The target is a DUF6504 domain-containing protein from an Actinomycetota bacterium.

Target sequence: MRSQSNLTVITNNAGVPTEFKLGTKNFQVIKILEFWRARTNWWRTGITTERKIWRVAAKSAQQEIVIEICYDSELAQWQLIRKLAQ

Starting binder, the first template: GLELSPAAERFVERIARRLRPLFYALARRAGIPREYRAGSFREFVYEFRDHVAEEGDPVRGLRALASSLPDPEFRRDVEALAAAQ

In silico complex, binder last:
Amino acid sequence: MRSQSNLTVITNNAGVPTEFKLGTKNFQVIKILEFWRARTNWWRTGITTERKIWRVAAKSAQQEIVIEICYDSELAQWQLIRKLAQ
Amino acid sequence: GLELSPAAERFVERIARRLRPLFYALARRAGIPREYRAGSFREFVYEFRDHVAEEGDPVRGLRALASSLPDPEFRRDVEALAAAQ
Repeated sequence: MRSQSNLTVITNNAGVPTEFKLGTKNFQVIKILEFWRARTNWWRTGITTERKIWRVAAKSAQQEIVIEICYDSELAQWQLIRKLAQ
Repeated sequence: GLELSPAAERFVERIARRLRPLFYALARRAGIPREYRAGSFREFVYEFRDHVAEEGDPVRGLRALASSLPDPEFRRDVEALAAAQ
């Protein structure tokens, strides 16, 4: 089970992430690189929730990053799950 | 982000191809809807990668992954895969 602290994410009307805050920096999503749905943890716990996972390229004033963020449907919360090198 | 050497990444990719049918068999037994199986497997492979990074050795990482699995049939299959390496 790998989840990060809660994340503030702004979405469009279709629920697709467009902006997020990481630490003190605001990022604009510039491209959706991948999207997938999973039921994580069931292979260890037997109980899962739907997680929607978005790999995005995003930029702030200082940097561009590739990051994977997740919407957990049971908690109704966004989470950072992985930062990718770039 | 987790960083693996190119050799470790190739090992993970090769072993993931062997893990997939075993994982899908588990997912079917557990009643996981078809549309979640590929995404769930992708997250499972990230767990494998995490074990490889923590152990600092790909084969030990695979053994650590196997030890973490509660389902006896799946654990034995993954253990057998690790032993063959």

All structures and binding outcomes here are computer predictions, not measurements.

Problem: The binder's Y46, on helix 2, hydrogen-bonds to the target's R55 and rests against its R82. If we swap in Y46E, is the binder predicted to hold on any differently?

Solution: Yes, its predicted hold weakens, and the model cannot place it with confidence. Glutamate might seem a natural partner for arginines, but charge apparently cannot replace the flat surface of the ring. The template keeps Y46.

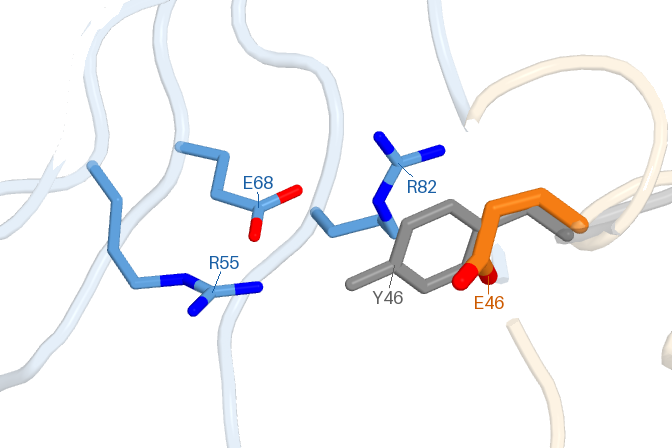
Y46E beside target R55, E68 and R82, with the old side chain in gray, the new one in orange and the target's residues in blue. In every panel, a dashed line is a polar contact in that particular model; only those that persist from model to model count as bonds in the text.

Problem: The binder's Y36, also on helix 2, lies against target R37, A38, R39 and E50, and hydrogen-bonds to E50. With Y36S, is predicted binding tightened or loosened?

Solution: Seemingly neither. Serine reaches only target R39, touching it and forming a hydrogen bond, while binder P33, E43 and E47 pick up contacts with target R39, W43 and R44, respectively. These gains may offset the lost ring. The template is unchanged.

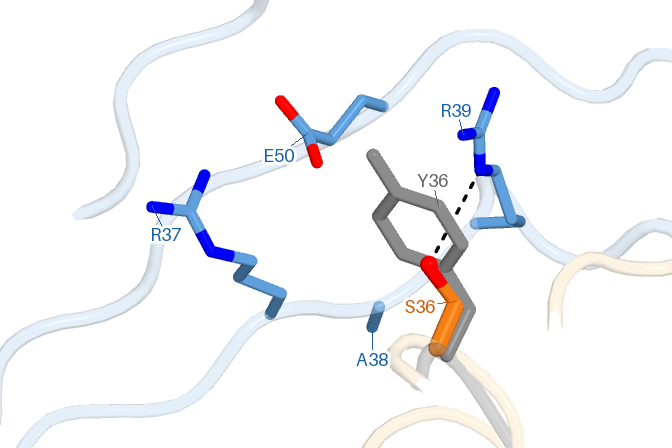
Y36S with target R37, A38, R39 and E50.

Problem: Farther along helix 2, the binder's D50 forms a salt bridge with target R2. Which direction does predicted binding move with D50Q?

Solution: Nowhere; it stays flat. The neutral glutamine gives up the bridge and only grazes target M1. A charge pair at the very end of the target chain, where movement is often easy, probably contributes little. D50 stays.

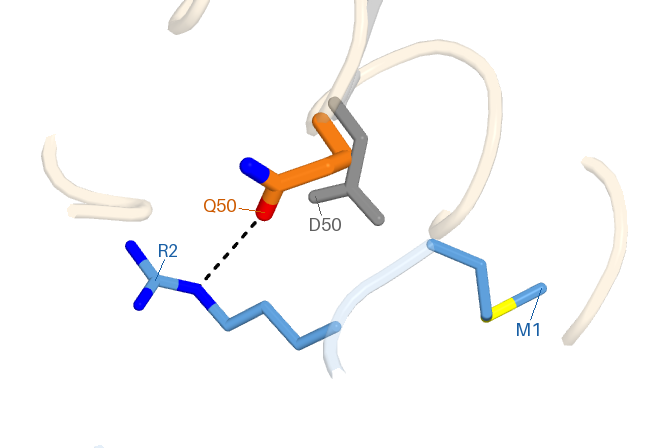
D50Q near target M1 and R2.

Problem: The binder's R42, on helix 2, forms a salt bridge with target E34 and leans on target W36, but also sits near the like charge of target R55. Would the R42W variant be expected to bind less well than the template?

Solution: Yes, less well in the model, which finds no reliable placement for it. Tryptophan removes any repulsion from R55, but it cannot form the salt bridge, and that loss probably matters more. R42 stays.

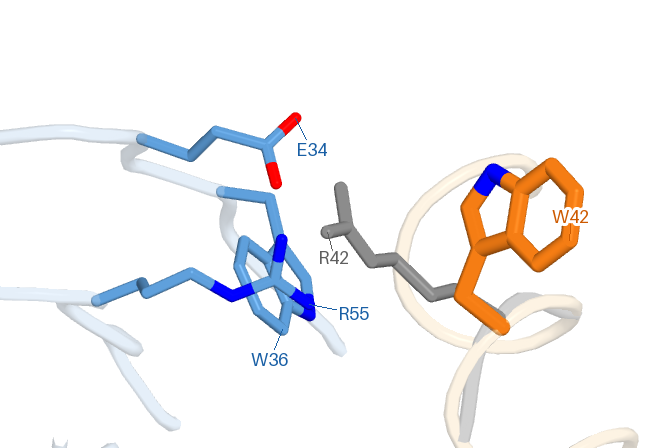
The R42W variant laid onto the template's pose, with target E34, W36 and R55.

Problem: Back to the binder's Y46, with its hydrogen bond to target R55 and its packing against target R82. Does Y46H make this a better binder in the model?

Solution: No, the prediction is much the same. Histidine loses the hydrogen bond but still lies against R82. Set beside the glutamate result, this suggests that the ring matters more than the hydroxyl. The template keeps its tyrosine.

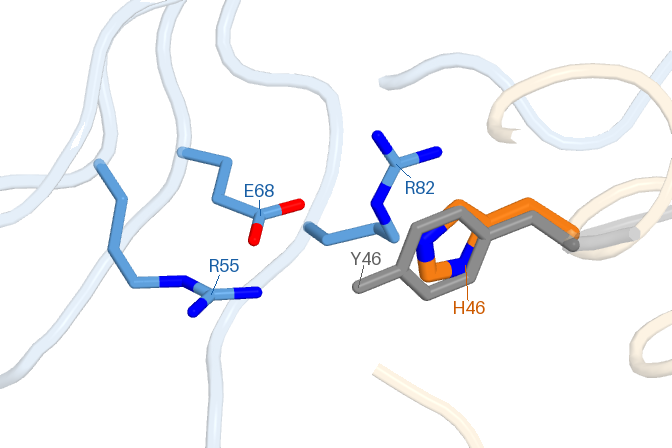
Y46H with target R55, E68 and R82.

Problem: The binder's Y36 still spans target R37, A38, R39 and E50. Is the Y36D variant predicted to be better, worse or the same as the template?

Solution: Better, by a large predicted margin. Aspartate forms salt bridges with target R37 and R39 and packs against R39. Binder I32 and P33 also settle against R39, although binder S40 loses its hydrogen bond to target W42. Serine was small too and brought no gain, so the likely advantage is a negative charge beside these arginines. Y36D enters the template.

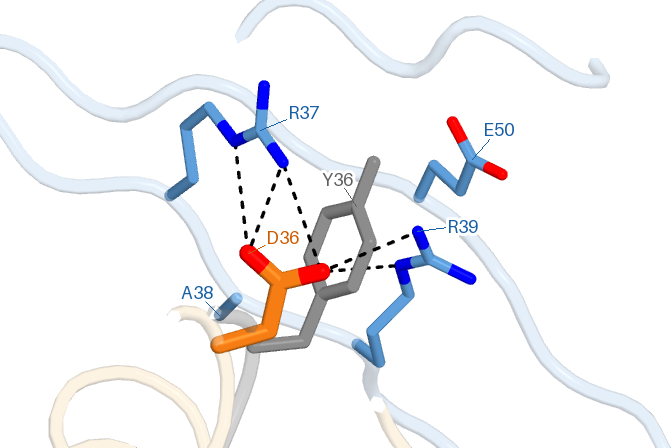
Y36D with target R37, A38, R39 and E50.

Problem: The binder's L2, in the loop at the start of the chain, has no consistent contact with the target. If we swap in L2E, does the predicted hold change?

Solution: Yes, the modelled hold is far weaker. The glutamate has no lasting target contact either. Elsewhere, binder E43 slips off target T40 and binder E47 stops packing against target W43, while binder I32 meets target T48 and binder S40 regains its bond to target W42. These shifts do not readily explain so large a drop. L2 stays.

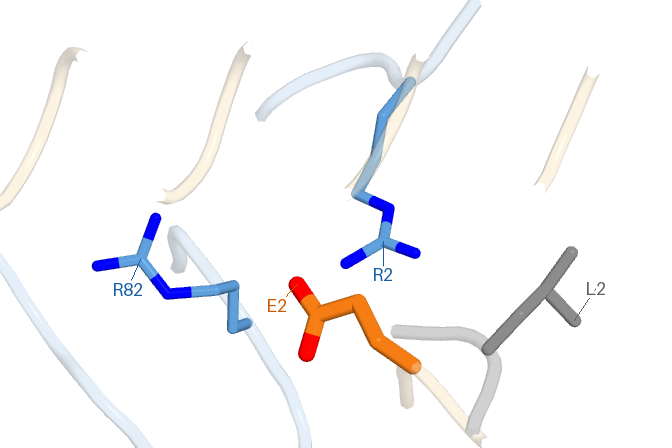
L2E, with the previous binder laid onto the new pose and target R2 and R82 drawn.

Problem: The binder's F44, on helix 2, packs against target W43. With F44L, is predicted binding tightened or loosened?

Solution: Greatly loosened, by the look of it, and the model no longer settles on a trustworthy arrangement. Leucine is hydrophobic too, but it is smaller and branched, and probably cannot match the broad face that an aromatic ring offers a tryptophan. The template keeps F44.

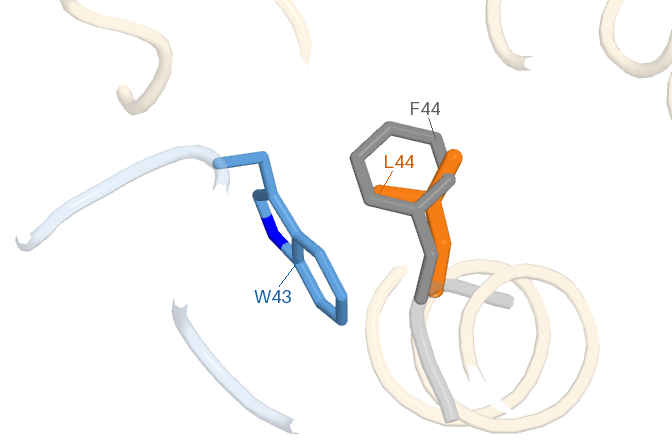
F44L beside target W43.

Problem: The binder's E35, on helix 2, just brushes target R37. Which direction does predicted binding move with E35D?

Solution: It stays level. The shorter aspartate has no regular target contact, and elsewhere binder D50 comes to rest against target R2. Position 35 seems too peripheral for the length of its acid to matter. E35 is retained.

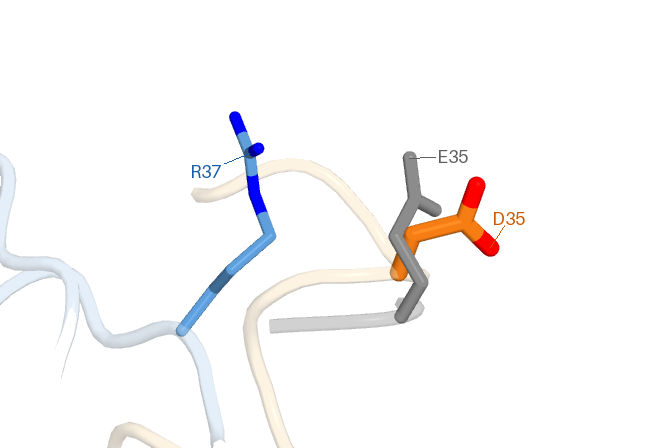
E35D near target R37.

Problem: In the current template, the binder's Y46 lies against target R82. Would the Y46M variant be expected to bind less well?

Solution: Yes, far less well by prediction, with no dependable docking position. Methionine offers nonpolar bulk but is flexible and has no ring. Tyrosine and histidine both serve here while glutamate and methionine fall short, which points to a need for a flat aromatic group against R82. Y46 stays.

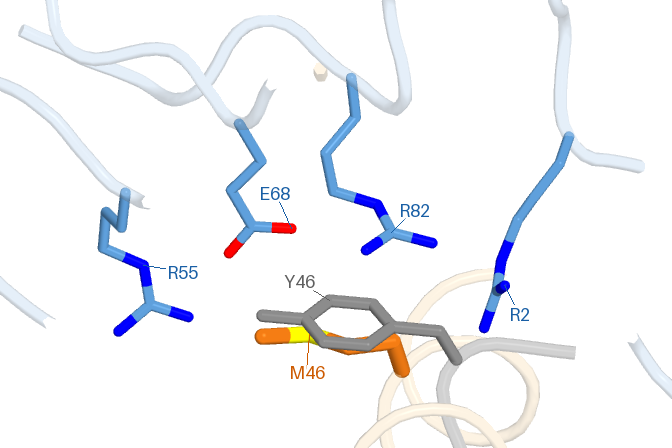
Y46M with target R2, R55, E68 and R82.

Problem: The binder's P70, in the loop after helix 3, touches target R44. Does P70L make this a better binder in the model?

Solution: Yes, predicted binding improves greatly. Leucine keeps the contact with R44, and its backbone now hydrogen-bonds to the backbone of target W43. Binder E47 and S68 also pack against R44, and binder L69 against W43. Proline has no backbone NH and restricts the chain's shape, so replacing it plausibly lets the loop fit against the target. The gain may owe as much to losing proline as to adding leucine. P70L joins Y36D in the template.

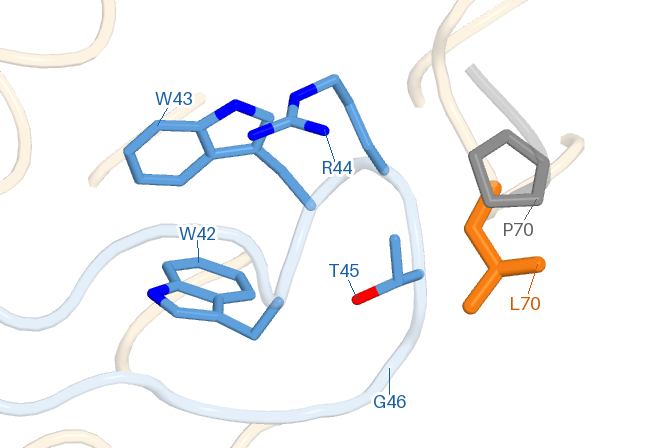
P70L with target W42, W43, R44, T45 and G46.

Problem: The binder's D36 forms salt bridges with target R37 and R39 and packs against R39. Is the D36N variant predicted to be better, worse or the same?

Solution: Worse, in the prediction. Asparagine still touches R39, but the salt bridges are gone. Since the two side chains have nearly the same shape, this supports the inference that charge is what makes aspartate valuable here. D36 stays.

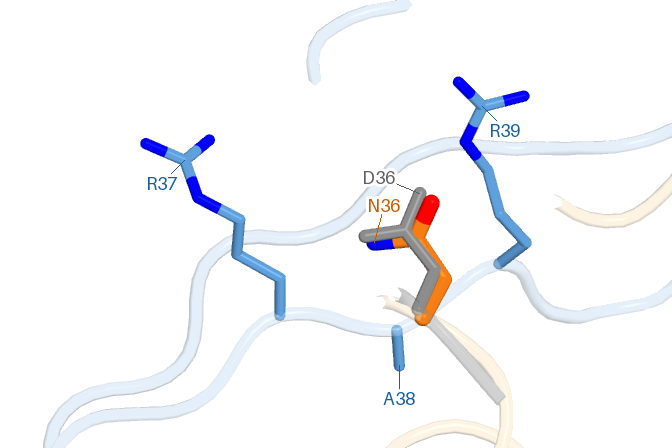
D36N with target R37, A38 and R39.

Problem: Consider again the binder's F44, which sits against target W43. If we swap in F44Y, is the binder predicted to hold on any differently?

Solution: Not really; the computed hold is about as before. Tyrosine packs against W43 too, and its hydroxyl finds no new target partner. Together with the leucine result, this suggests that the aromatic ring is the essential part. The template keeps F44.

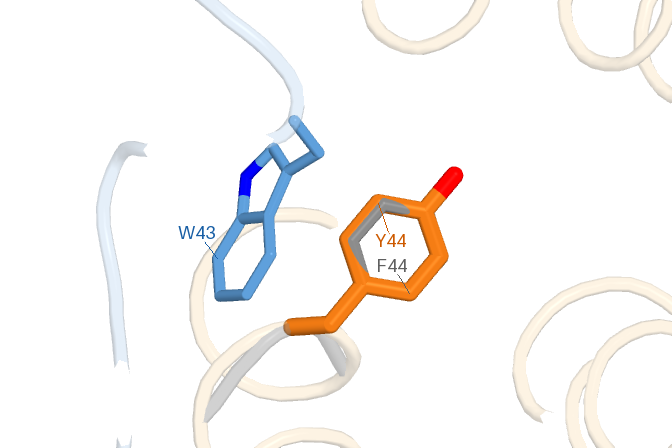
F44Y beside target W43.

Problem: The binder's R42 still pairs with target E34, rests on target W36 and lies close to target R55. With R42Y, is predicted binding tightened or loosened?

Solution: Loosened, it appears. Tyrosine keeps the packing on W36 and even hydrogen-bonds to R55, but it loses the salt bridge to E34. Both aromatic replacements fare worse, so that bridge probably outweighs the cost of a nearby positive charge. R42 remains.

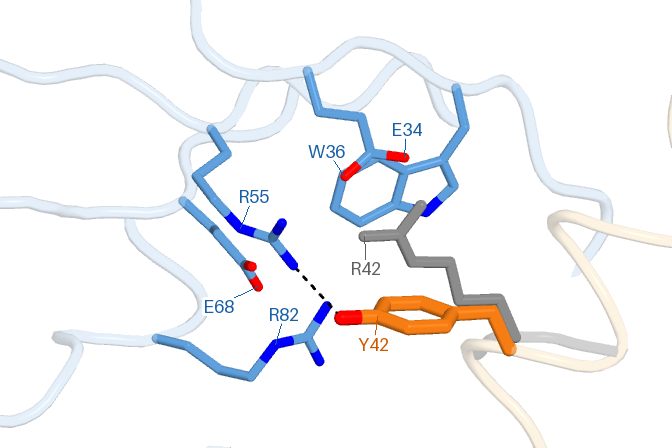
R42Y with target E34, W36, R55, E68 and R82.

Problem: The binder's L26, on helix 1, packs against target W42. Which direction does predicted binding move with L26R?

Solution: It holds steady. Arginine also lies against W42, perhaps because its long side chain can cover a tryptophan much as leucine does. Binder D36 loses its bridge to target R37, hinting that its pairing with target R39 may be the more important one. L26 is kept.

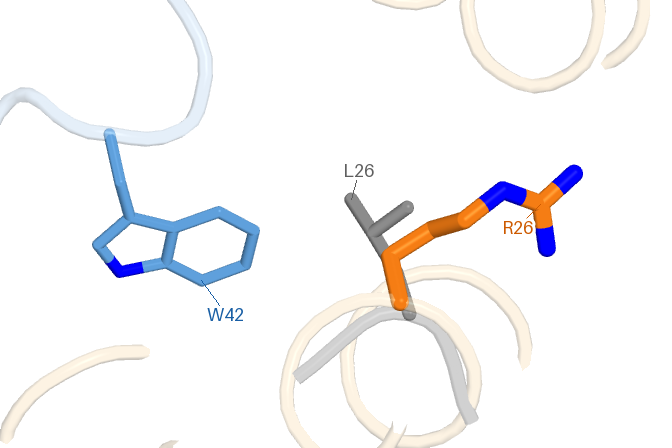
L26R beside target W42.

Problem: The binder's E54, toward the end of helix 2, makes no persistent contact with the target. Would the E54P variant be expected to bind less well than the template?

Solution: No, about as well in the model. Proline stays clear of the target too. It often disrupts helices, but any distortion here presumably falls beyond the stretch that carries the interface. E54 stays.

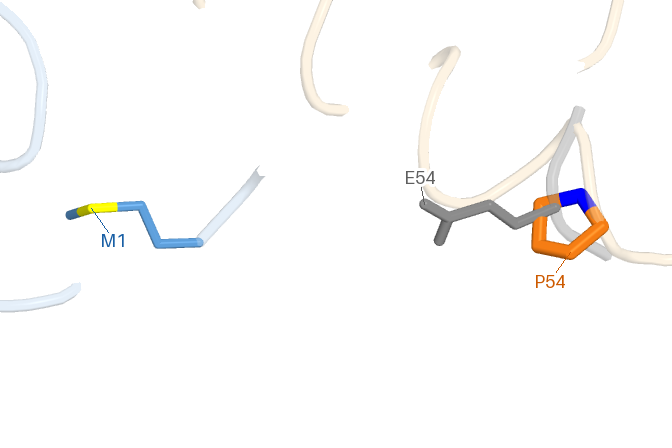
E54P with target M1.

Problem: Take the same binder residue, E54, which has no regular partner on the target. Does E54S make this a better binder in the model?

Solution: No, predicted binding is essentially unchanged. Serine finds no lasting partner either. With glutamate, proline and serine all performing alike, this position seems to have little say in the interface. The template is unchanged.

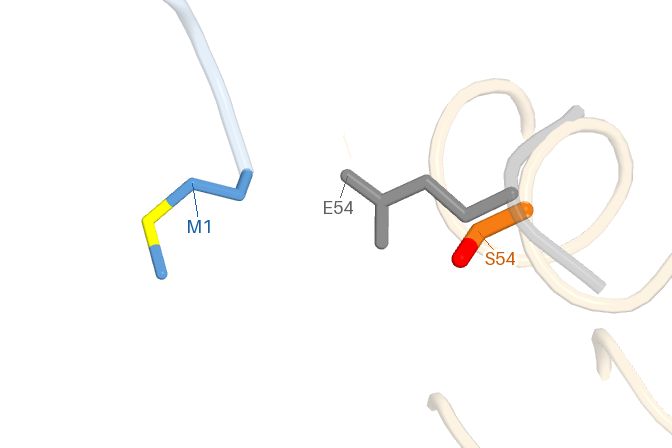
E54S with target M1.

Problem: The binder's S68, on helix 3, touches target R44. Is the S68D variant predicted to be better, worse or the same as the template?

Solution: About the same, by prediction. Aspartate packs against R44 but forms no salt bridge with it. An acid near an arginine apparently needs the right geometry to help, and R44 already has a partner in binder E47. S68 stays.

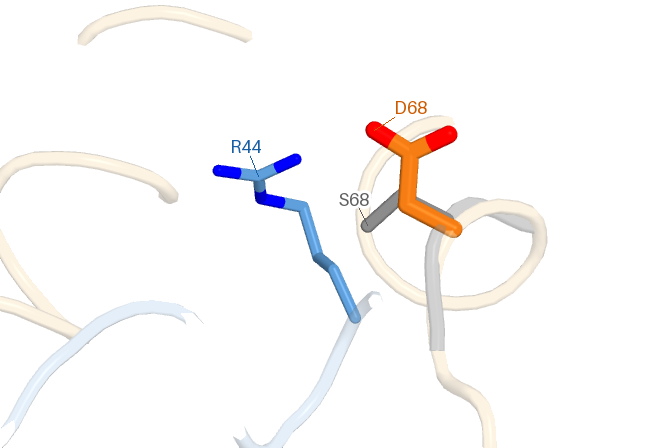
S68D beside target R44.

The best design overall carries Y36D+P70L. It is predicted to bind far better than the starting binder, and its interface is modelled with confidence.

Final sequence: GLELSPAAERFVERIARRLRPLFYALARRAGIPREDRAGSFREFVYEFRDHVAEEGDPVRGLRALASSLLDPEFRRDVEALAAAQ

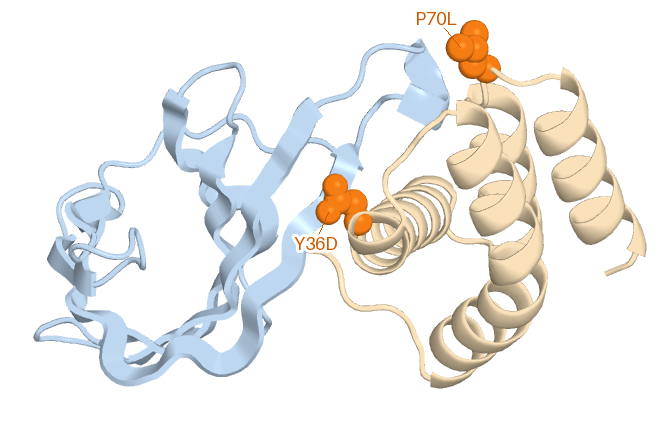
The whole final complex, with the target in pale blue, the binder in pale orange and the side chains that differ from the start as orange spheres.

So what does this target want from a binder? The predictions favor close packing around its neighboring tryptophans, W42 and W43. Binder F23, L26, A27, A30 and I32 cover target W42, while binder F23, F44, E47 and L69 meet target W43. Position 44 does best with an aromatic ring, phenylalanine or tyrosine, whereas position 26 tolerates arginine. At position 70, leucine is favored over proline, probably because it lets the loop bond to the backbone of target W43.

Around that core, the predictions favor well-placed charges: aspartate at binder position 36 for target R39 and R37, and arginine at position 42 for target E34. Binder E43 and E47 also form salt bridges, with target R82 and R44, though neither is tested by an edit. Binder position 46 does best with a ring, tyrosine or histidine, against target R82. Positions 35, 50, 54 and 68 are indifferent to the replacements tried.

The predictions argue against neutralizing binder position 36, trading R42 for an aromatic residue, or giving up the rings at 44 and 46. They also warn against assuming that an acid helps wherever an arginine is near, or that a residue without target contacts is free to change, as the costly L2E shows.